Designing a minibinder against a bS18 acetyltransferase

The target is the [ribosomal protein bS18]-alanine N-acetyltransferase from Micrococcaceae. Its binding site is a set of strands and adjoining loops that mixes nonpolar patches with charged side chains.

Target sequence: MSVELRAMTAGDIPAVHQLETELFPEDAWPLAGFESELAQADTRKYWVYEDEGRVIGYAGLCTVLPISDVQTIAISPEYQGQGLGRKMMNLLIDTARELKALDVMLEVRFDNPTAINLYESLGFTTIHRRPRYYKGGIDALIMRLQLEKETNA

Starting binder, 89 residues: MIEKAKELFDKILEKFKDSKNEEIKKLVFYITIYYEEIFKLIEERKDKKLLKELEEILKEFLEDKETLESLKIFYKKMSLLLKKVKKNQ

Folding the sequences together gives this model.
Amino acid sequence: MSVELRAMTAGDIPAVHQLETELFPEDAWPLAGFESELAQADTRKYWVYEDEGRVIGYAGLCTVLPISDVQTIAISPEYQGQGLGRKMMNLLIDTARELKALDVMLEVRFDNPTAINLYESLGFTTIHRRPRYYKGGIDALIMRLQLEKETNA
Amino acid sequence: MIEKAKELFDKILEKFKDSKNEEIKKLVFYITIYYEEIFKLIEERKDKKLLKELEEILKEFLEDKETLESLKIFYKKMSLLLKKVKKNQ
Repeated sequence: MSVELRAMTAGDIPAVHQLETELFPEDAWPLAGFESELAQADTRKYWVYEDEGRVIGYAGLCTVLPISDVQTIAISPEYQGQGLGRKMMNLLIDTARELKALDVMLEVRFDNPTAINLYESLGFTTIHRRPRYYKGGIDALIMRLQLEKETNA
Repeated sequence: MIEKAKELFDKILEKFKDSKNEEIKKLVFYITIYYEEIFKLIEERKDKKLLKELEEILKEFLEDKETLESLKIFYKKMSLLLKKVKKNQ
């Protein structure tokens, strides 16, 4: 497989930002936003997918115990449907577990069934729905994956 | 009986209403979600044992020092209580 998953570096930010503006034209983070995230290495961890020198996906996790939050996750449309999103999510979840978080949290548009289905297949459940959270009156679902397994009933 | 749990939780929210600390705000946000779900289940099931368990957690936090660490412990107890309650569904 030519697609590699590795830690994001400052040198990746221009390419990540370009993909961000293509994928999220109304809600793209500014370039300085990614710079700020990488500068906060004590709580933030970021990765890229690279295919022969091109960034084709990225994700970030913010962990402030007991909670890890998925800050962003994006895969270029040409590379979707190949399991890359699931592989990235598993990396984020494993990282949160290694850091000893109790929960992984994310927010997702209620009208994004593809993403919701992926998260549910990984064990996330909806714990809250915020009405009209996004522009255009779109509700957000807050989804949680509990990392600690309870054995007492 | 139910009014006591509401009074206890309102006191907790009052303590943090003006916080500008993002970590505290995030923890309080999720704790509130867990509280509302647990309380809904107590009312639906008329579960006096669950109500006592919730009240004990709320009282313990109110009597504890207002520290970030005590808030994280409170978060954990509320999260685990909700998981226990849904598991018994």

The binder faces the site with helices 2 and 4. Each candidate carries one or more binder mutations and is compared with the running best, which is at first the starting design. All structures and effects described here come from computed predictions of the interface, and none is measured.

1. What does K76E do in helix 4? It is computed to be favorable. Both side chains lie against target L102, but glutamate adds a salt bridge to target K149. That charge pairing plausibly outweighs the loss of binder Y34's hydrogen bond to target R144 and of binder K83's contact with target E150. K76E enters the running best.

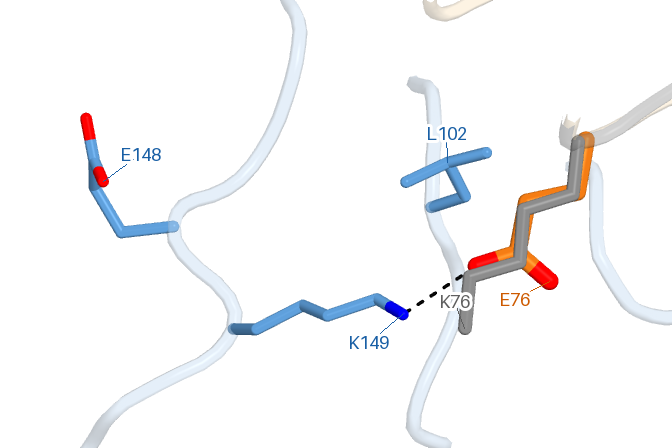
K76E near target L102, E148 and K149, with the old side chain gray, the new one orange and target residues blue. Only one of the repeated predictions is pictured each time, with dashes for its possible hydrogen bonds; the discussion ignores those that don't recur across predictions.

2. How does K72Q, in the same helix, fare? The computed effect is neutral. Glutamine keeps lysine's hydrogen bond to the backbone of target L65 and its contact with target P66, though it packs less against L65. A backbone bond needs no charge, which may explain the tolerance. The running best is unchanged.

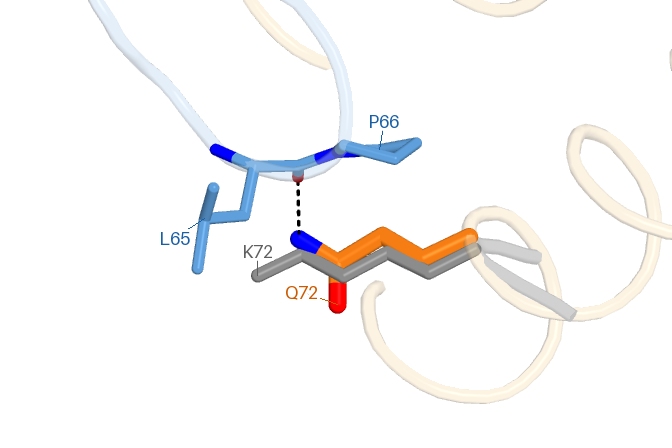
K72Q beside target L65 and P66.

3. What follows from Y75K in helix 4? The mutation is computed to be strongly unfavorable and is dropped. Tyrosine rests on target P66 and I67 and hydrogen-bonds to target D103. With lysine, no reliable pose emerges, so its contacts are unknown. A flexible, charged chain is probably a poor cover for this nonpolar patch.

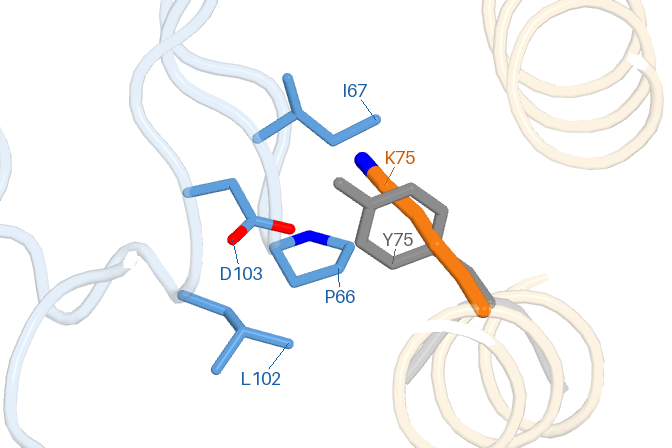
Y75K laid onto the earlier design's pose, near target P66, I67, L102 and D103.

4. And Y75L at that position? This is computed to be unfavorable, though less so than lysine, and the pose is again uncertain. Leucine could suit target P66 and I67 but cannot hydrogen-bond to target D103, a likely cost in this background. Tyrosine stays.

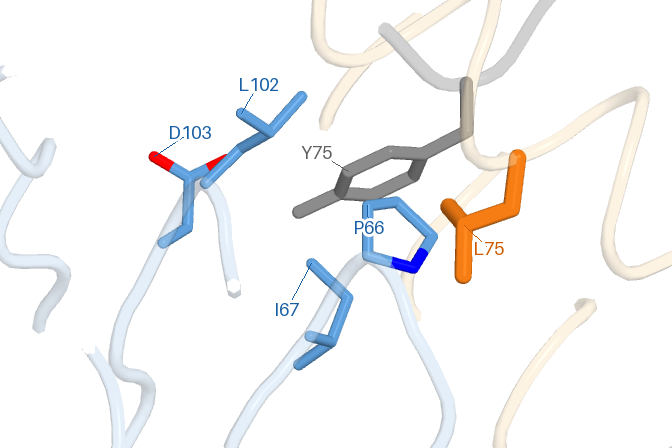
Y75L with target P66, I67, L102 and D103.

5. What happens with S79L, K83R and K86E together in helix 4? The set is computed to be unfavorable and is not kept. Beforehand, binder S79 hydrogen-bonds to target D103, R144 and Q146, K83 lies against target Q146, and K86 grazes target T126. The candidate has no dependable pose. Leucine may fit poorly in serine's polar surroundings, but its effect is not isolated.

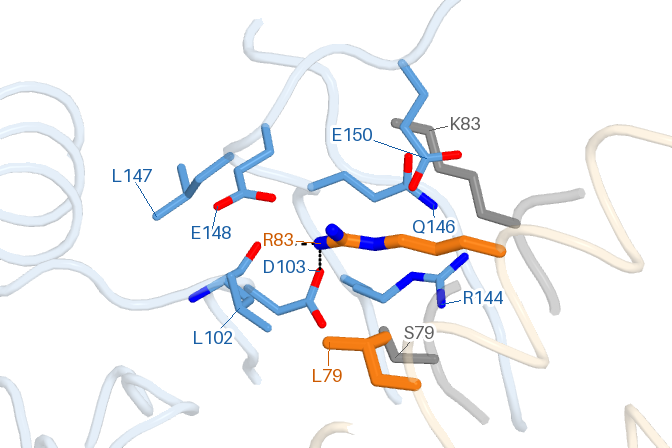
S79L and K83R near target D103, R144 and Q146.

6. Does L82W in helix 4 change the picture? It is computed to be neutral. Tryptophan leans on target I127 as leucine does, and binder Y34 regains its hydrogen bond to target R144. The larger ring apparently finds room but little extra to grip, and the running best keeps leucine.

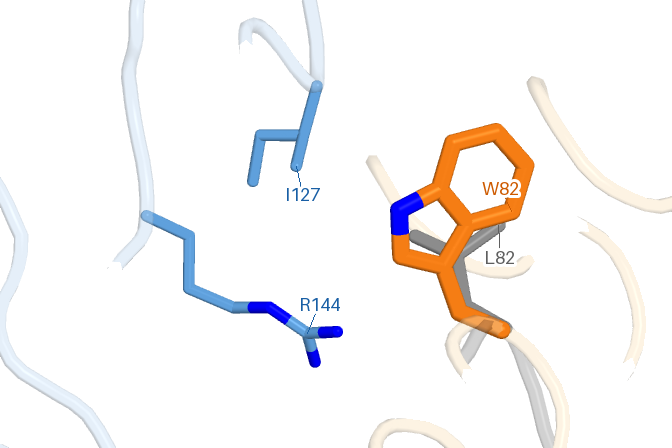
L82W beside target I127 and R144.

7. What comes of K26F in helix 2 with K83R and K86E in helix 4? Together they are computed to be favorable, and all are carried forward. Phenylalanine trades lysine's salt bridge with target D69 for packing on target V64, I67 and D69. R83 adds a hydrogen bond to target Q146, and E86, in place of a lysine grazing target T126, forms a salt bridge with target R144. Any of these could contribute. Their acceptance here casts more suspicion on S79L in candidate 5.

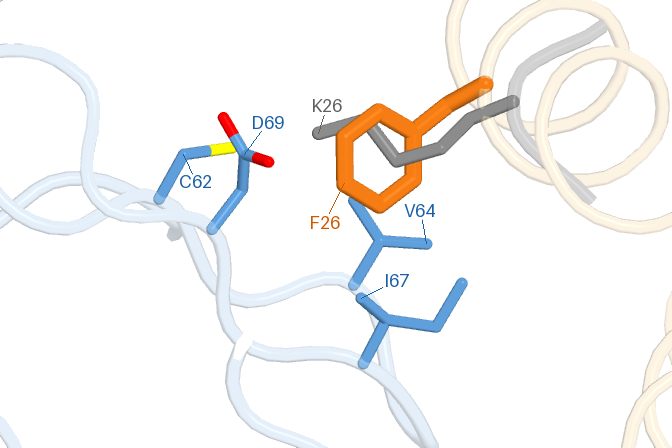
K26F among target C62, V64, I67 and D69.

8. How does F26H compare in helix 2? The computed effect is favorable, and histidine joins the running best. It exchanges phenylalanine's broad packing for a hydrogen bond to target D69, so a ring with a polar edge seems to suit this mixed surface. Other contacts shift too: binder Y34 reaches target M105, and binder K72 bonds to the backbone of target L65.

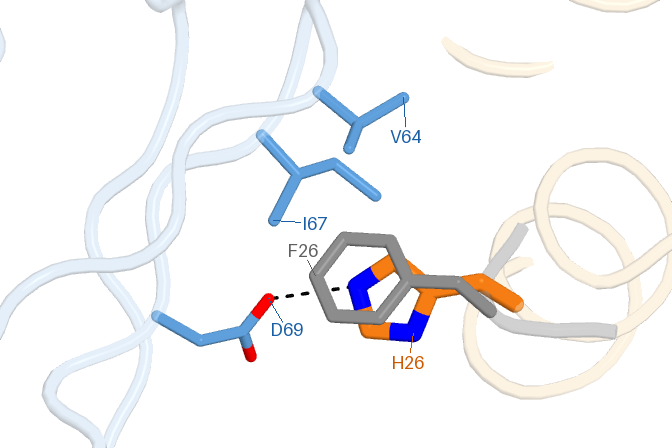
F26H with target V64, I67 and D69.

9. What about Y30H, a helical turn farther on? It is computed to be highly unfavorable and is discarded. Like tyrosine, histidine touches target I67 and M105 and hydrogen-bonds to target D69, so those contacts do not explain the drop. The smaller, more polar ring may fill the space less well. Binder F29 also loses target I142, and binder K72 loses its bond to target L65.

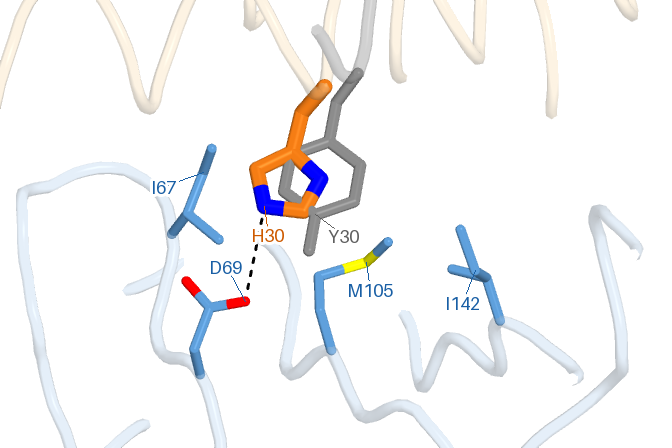
Y30H among target I67, D69, M105 and I142.

10. What is the effect of F29A and E37Q in helix 2 plus K72M in helix 4? This candidate is computed to be strongly unfavorable, and the running best stands. Alanine gives up phenylalanine's packing on target R130 and I142. Methionine stays on target P66 but cannot make lysine's hydrogen bond to the target L65 backbone. Position 37 makes only glancing contact before and after. The first two changes are the likelier causes, though neither is tested alone.

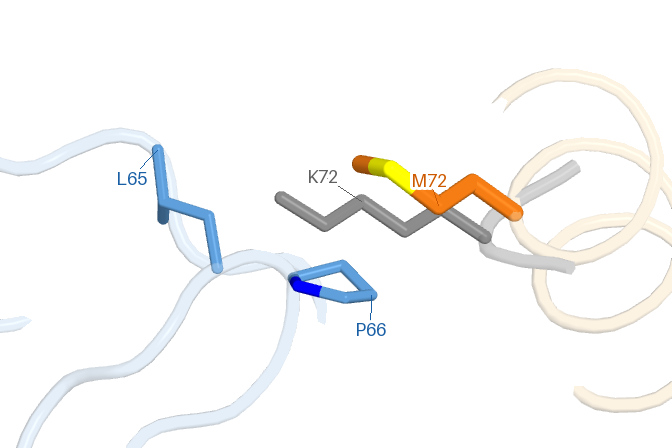
K72M beside target L65 and P66.

11. Where does E37Y in helix 2 lead? The mutation is computed to be favorable and is kept. Glutamate grazes target I127 and H128, and tyrosine only brushes I127, so direct contacts explain little. An uncharged ring may be a better neighbor for isoleucine. Binder E86 also gains a hydrogen bond to target T125.

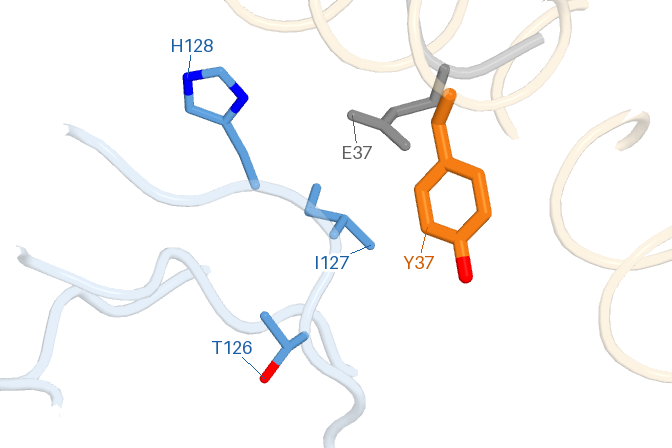
E37Y near target T126, I127 and H128.

12. How do L27M and Y34L in helix 2 fare with L82Q in helix 4? They are computed to be very unfavorable and are left behind. Y34 hydrogen-bonds to target D103 and covers target M105, I127 and R144, whereas leucine hardly reaches R144. Position 27 keeps its contact with target P66, and position 82 exchanges packing on target R144 for a hydrogen bond. Losing the tyrosine is the most plausible cause, although it is not isolated.

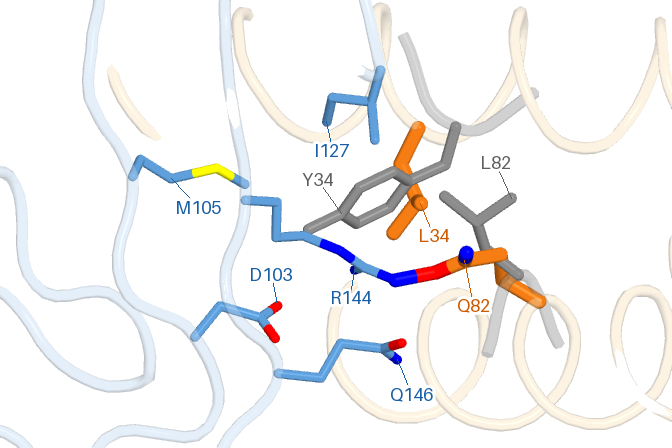
Y34L and L82Q with target D103, M105, I127 and R144.

13. What does Y30H do now that the binder carries Y37? Again it is computed to be strongly unfavorable, and Y30 stays. Histidine retains the contacts with target I67, M105 and D69, while binder L27 leaves target P66 and binder K72 loses its bond to target L65. The repeat suggests that ring size and fit matter beyond which residues touch.

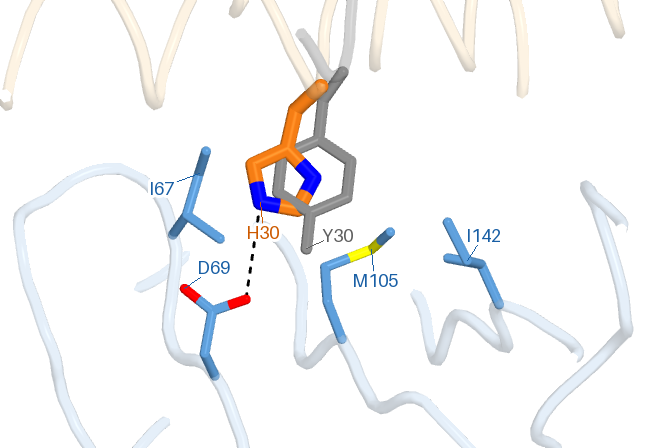
Y30H in the Y37 background, with target I67, D69, M105 and I142.

14. What results from Y30P and Y37D in helix 2 with S79V in helix 4? The computed effect is heavily unfavorable, and none is retained. The binder shifts on the target. Proline, which tends to disrupt helices, loses tyrosine's hold on target I67 and D69 and only skims M105. D37 grazes target R144 instead of I127. Valine touches target L102 but lacks serine's hydrogen bonds to target D103, R144 and Q146. The blame cannot be divided among them.

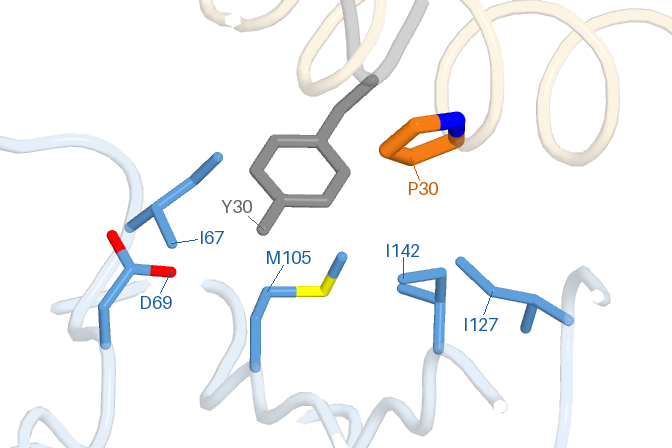
Y30P near target I67, D69 and M105.

15. Does E23K in helix 2 matter? It is computed to be unfavorable, so glutamate remains. Both side chains rest on target V64, leaving no direct explanation. Reversing the charge may disturb the pose indirectly: binder L27 moves from target P66 to I67, and binder E86 loses its bond to target T125.

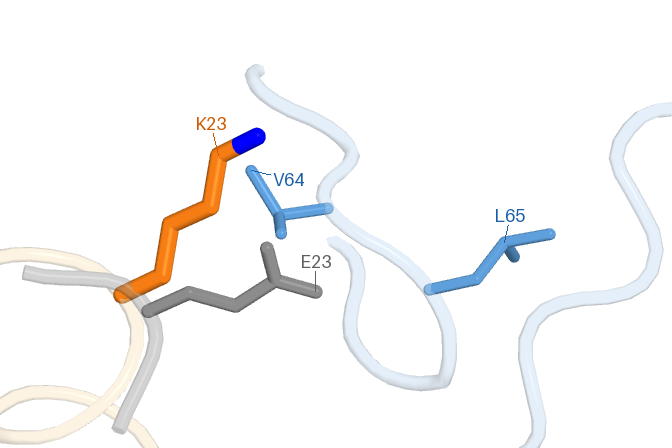
E23K beside target V64 and L65.

16. What do K72Q, Y75L and R83Y do together in helix 4? The combination is computed to be neutral and is not adopted. Q72 preserves the bond to the target L65 backbone. L75 stays on target P66 and I67 but loses tyrosine's contacts with target L102 and D103. Y83 lies against target Q146 without arginine's hydrogen bond. Compared with candidate 4, this suggests that the cost of Y75L depends on the surrounding residues.

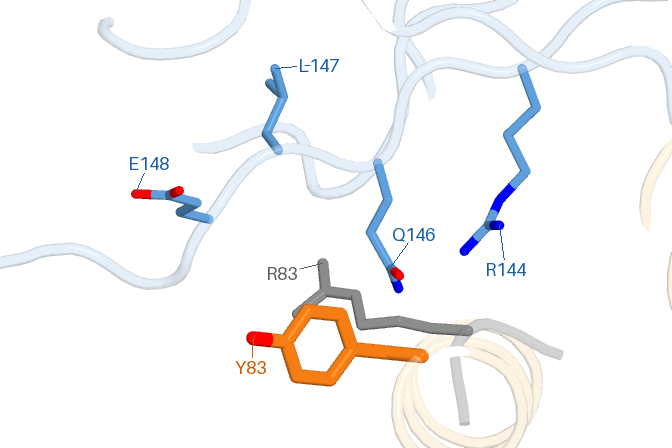
R83Y near target R144, Q146, L147 and E148.

17. And H26F in helix 2 with K72Q and Y75L in helix 4? This set is computed to be favorable and becomes the running best. Phenylalanine gives up histidine's hydrogen bond to target D69 but spreads across target C62, V64, I67 and D69. Q72 and L75 sit as in candidate 16, and binder L27 moves from target P66 to V64. Since histidine is preferred in candidate 8, the better ring probably depends on its neighbors. No single mutation can take the credit.

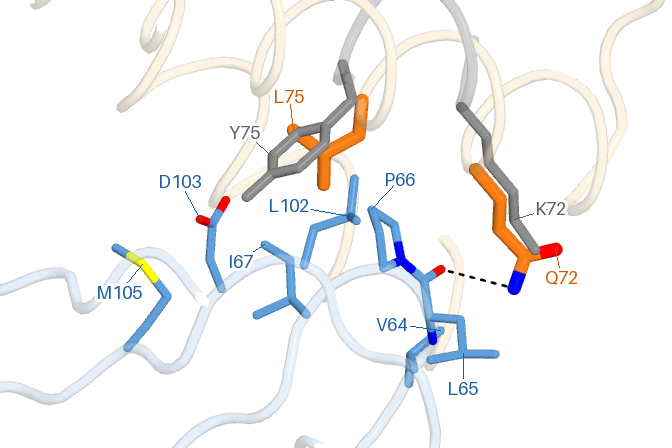
Y75L and K72Q near target L65, P66, I67, L102 and D103.

18. What do M78F, L82A and K87A bring to helix 4? Their computed effect is neutral, and the running best is unchanged. Positions 78 and 87 have no lasting contact with the target before or after. Alanine at 82 keeps only a trace of leucine's packing on target R144, while binder E36 gains a hydrogen bond to target H128. The mutated positions seem to contribute little here.

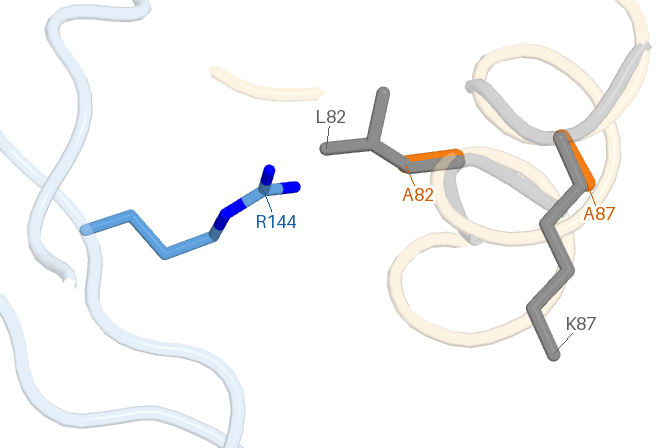
L82A and K87A near target R144.

The overall best is candidate 17, which differs from the start by K26F, E37Y, K72Q, Y75L, K76E, K83R and K86E. It is computed to be far more favorable than the starting design, with a confidently predicted interface.

Final binder: MIEKAKELFDKILEKFKDSKNEEIKFLVFYITIYYEYIFKLIEERKDKKLLKELEEILKEFLEDKETLESLQIFLEKMSLLLRKVEKNQ

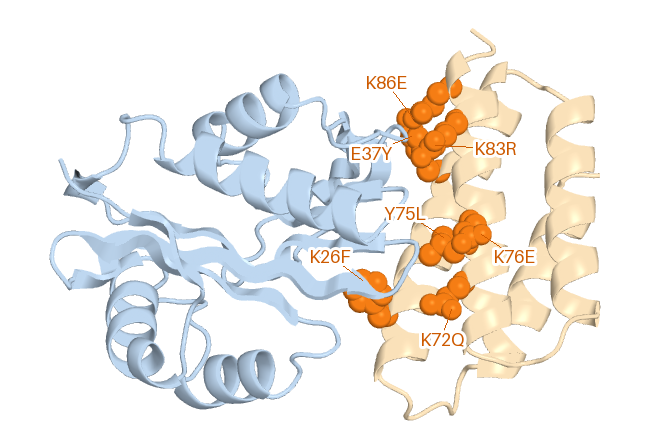
The final complex, with the target pale blue, the binder pale orange and side chains that differ from the start shown as orange spheres.

What does this target want from a binder? On helix 2, the predictions favor a row of aromatic side chains. Binder Y30 has the clearest support, covering target I67 and M105 while bonding to D69. Binder F29, on target R130 and I142, and Y34, spanning target D103, M105, I127 and R144, also look important, though they are changed only in combinations. Position 26 takes phenylalanine or histidine according to context. Tyrosine is favored over glutamate at 37, and glutamate over lysine at 23.

On helix 4, the predictions favor a hydrogen-bond donor at 72, lysine or glutamine, for the target L65 backbone. Position 75 needs nonpolar surface over target P66 and I67, from tyrosine or, in a suitable background, leucine. Glutamate is favored at 76, beside target L102. The polar patch around target D103, R144 and Q146 is well matched by a small serine at 79, arginine at 83 and glutamate at 86. Position 82 appears tolerant of size.

The predictions argue against histidine at 30 and lysine at 23 or 75. With less certainty, they also disfavor proline at 30, removing the ring at 29 or 34, methionine at 72, and a nonpolar replacement for S79.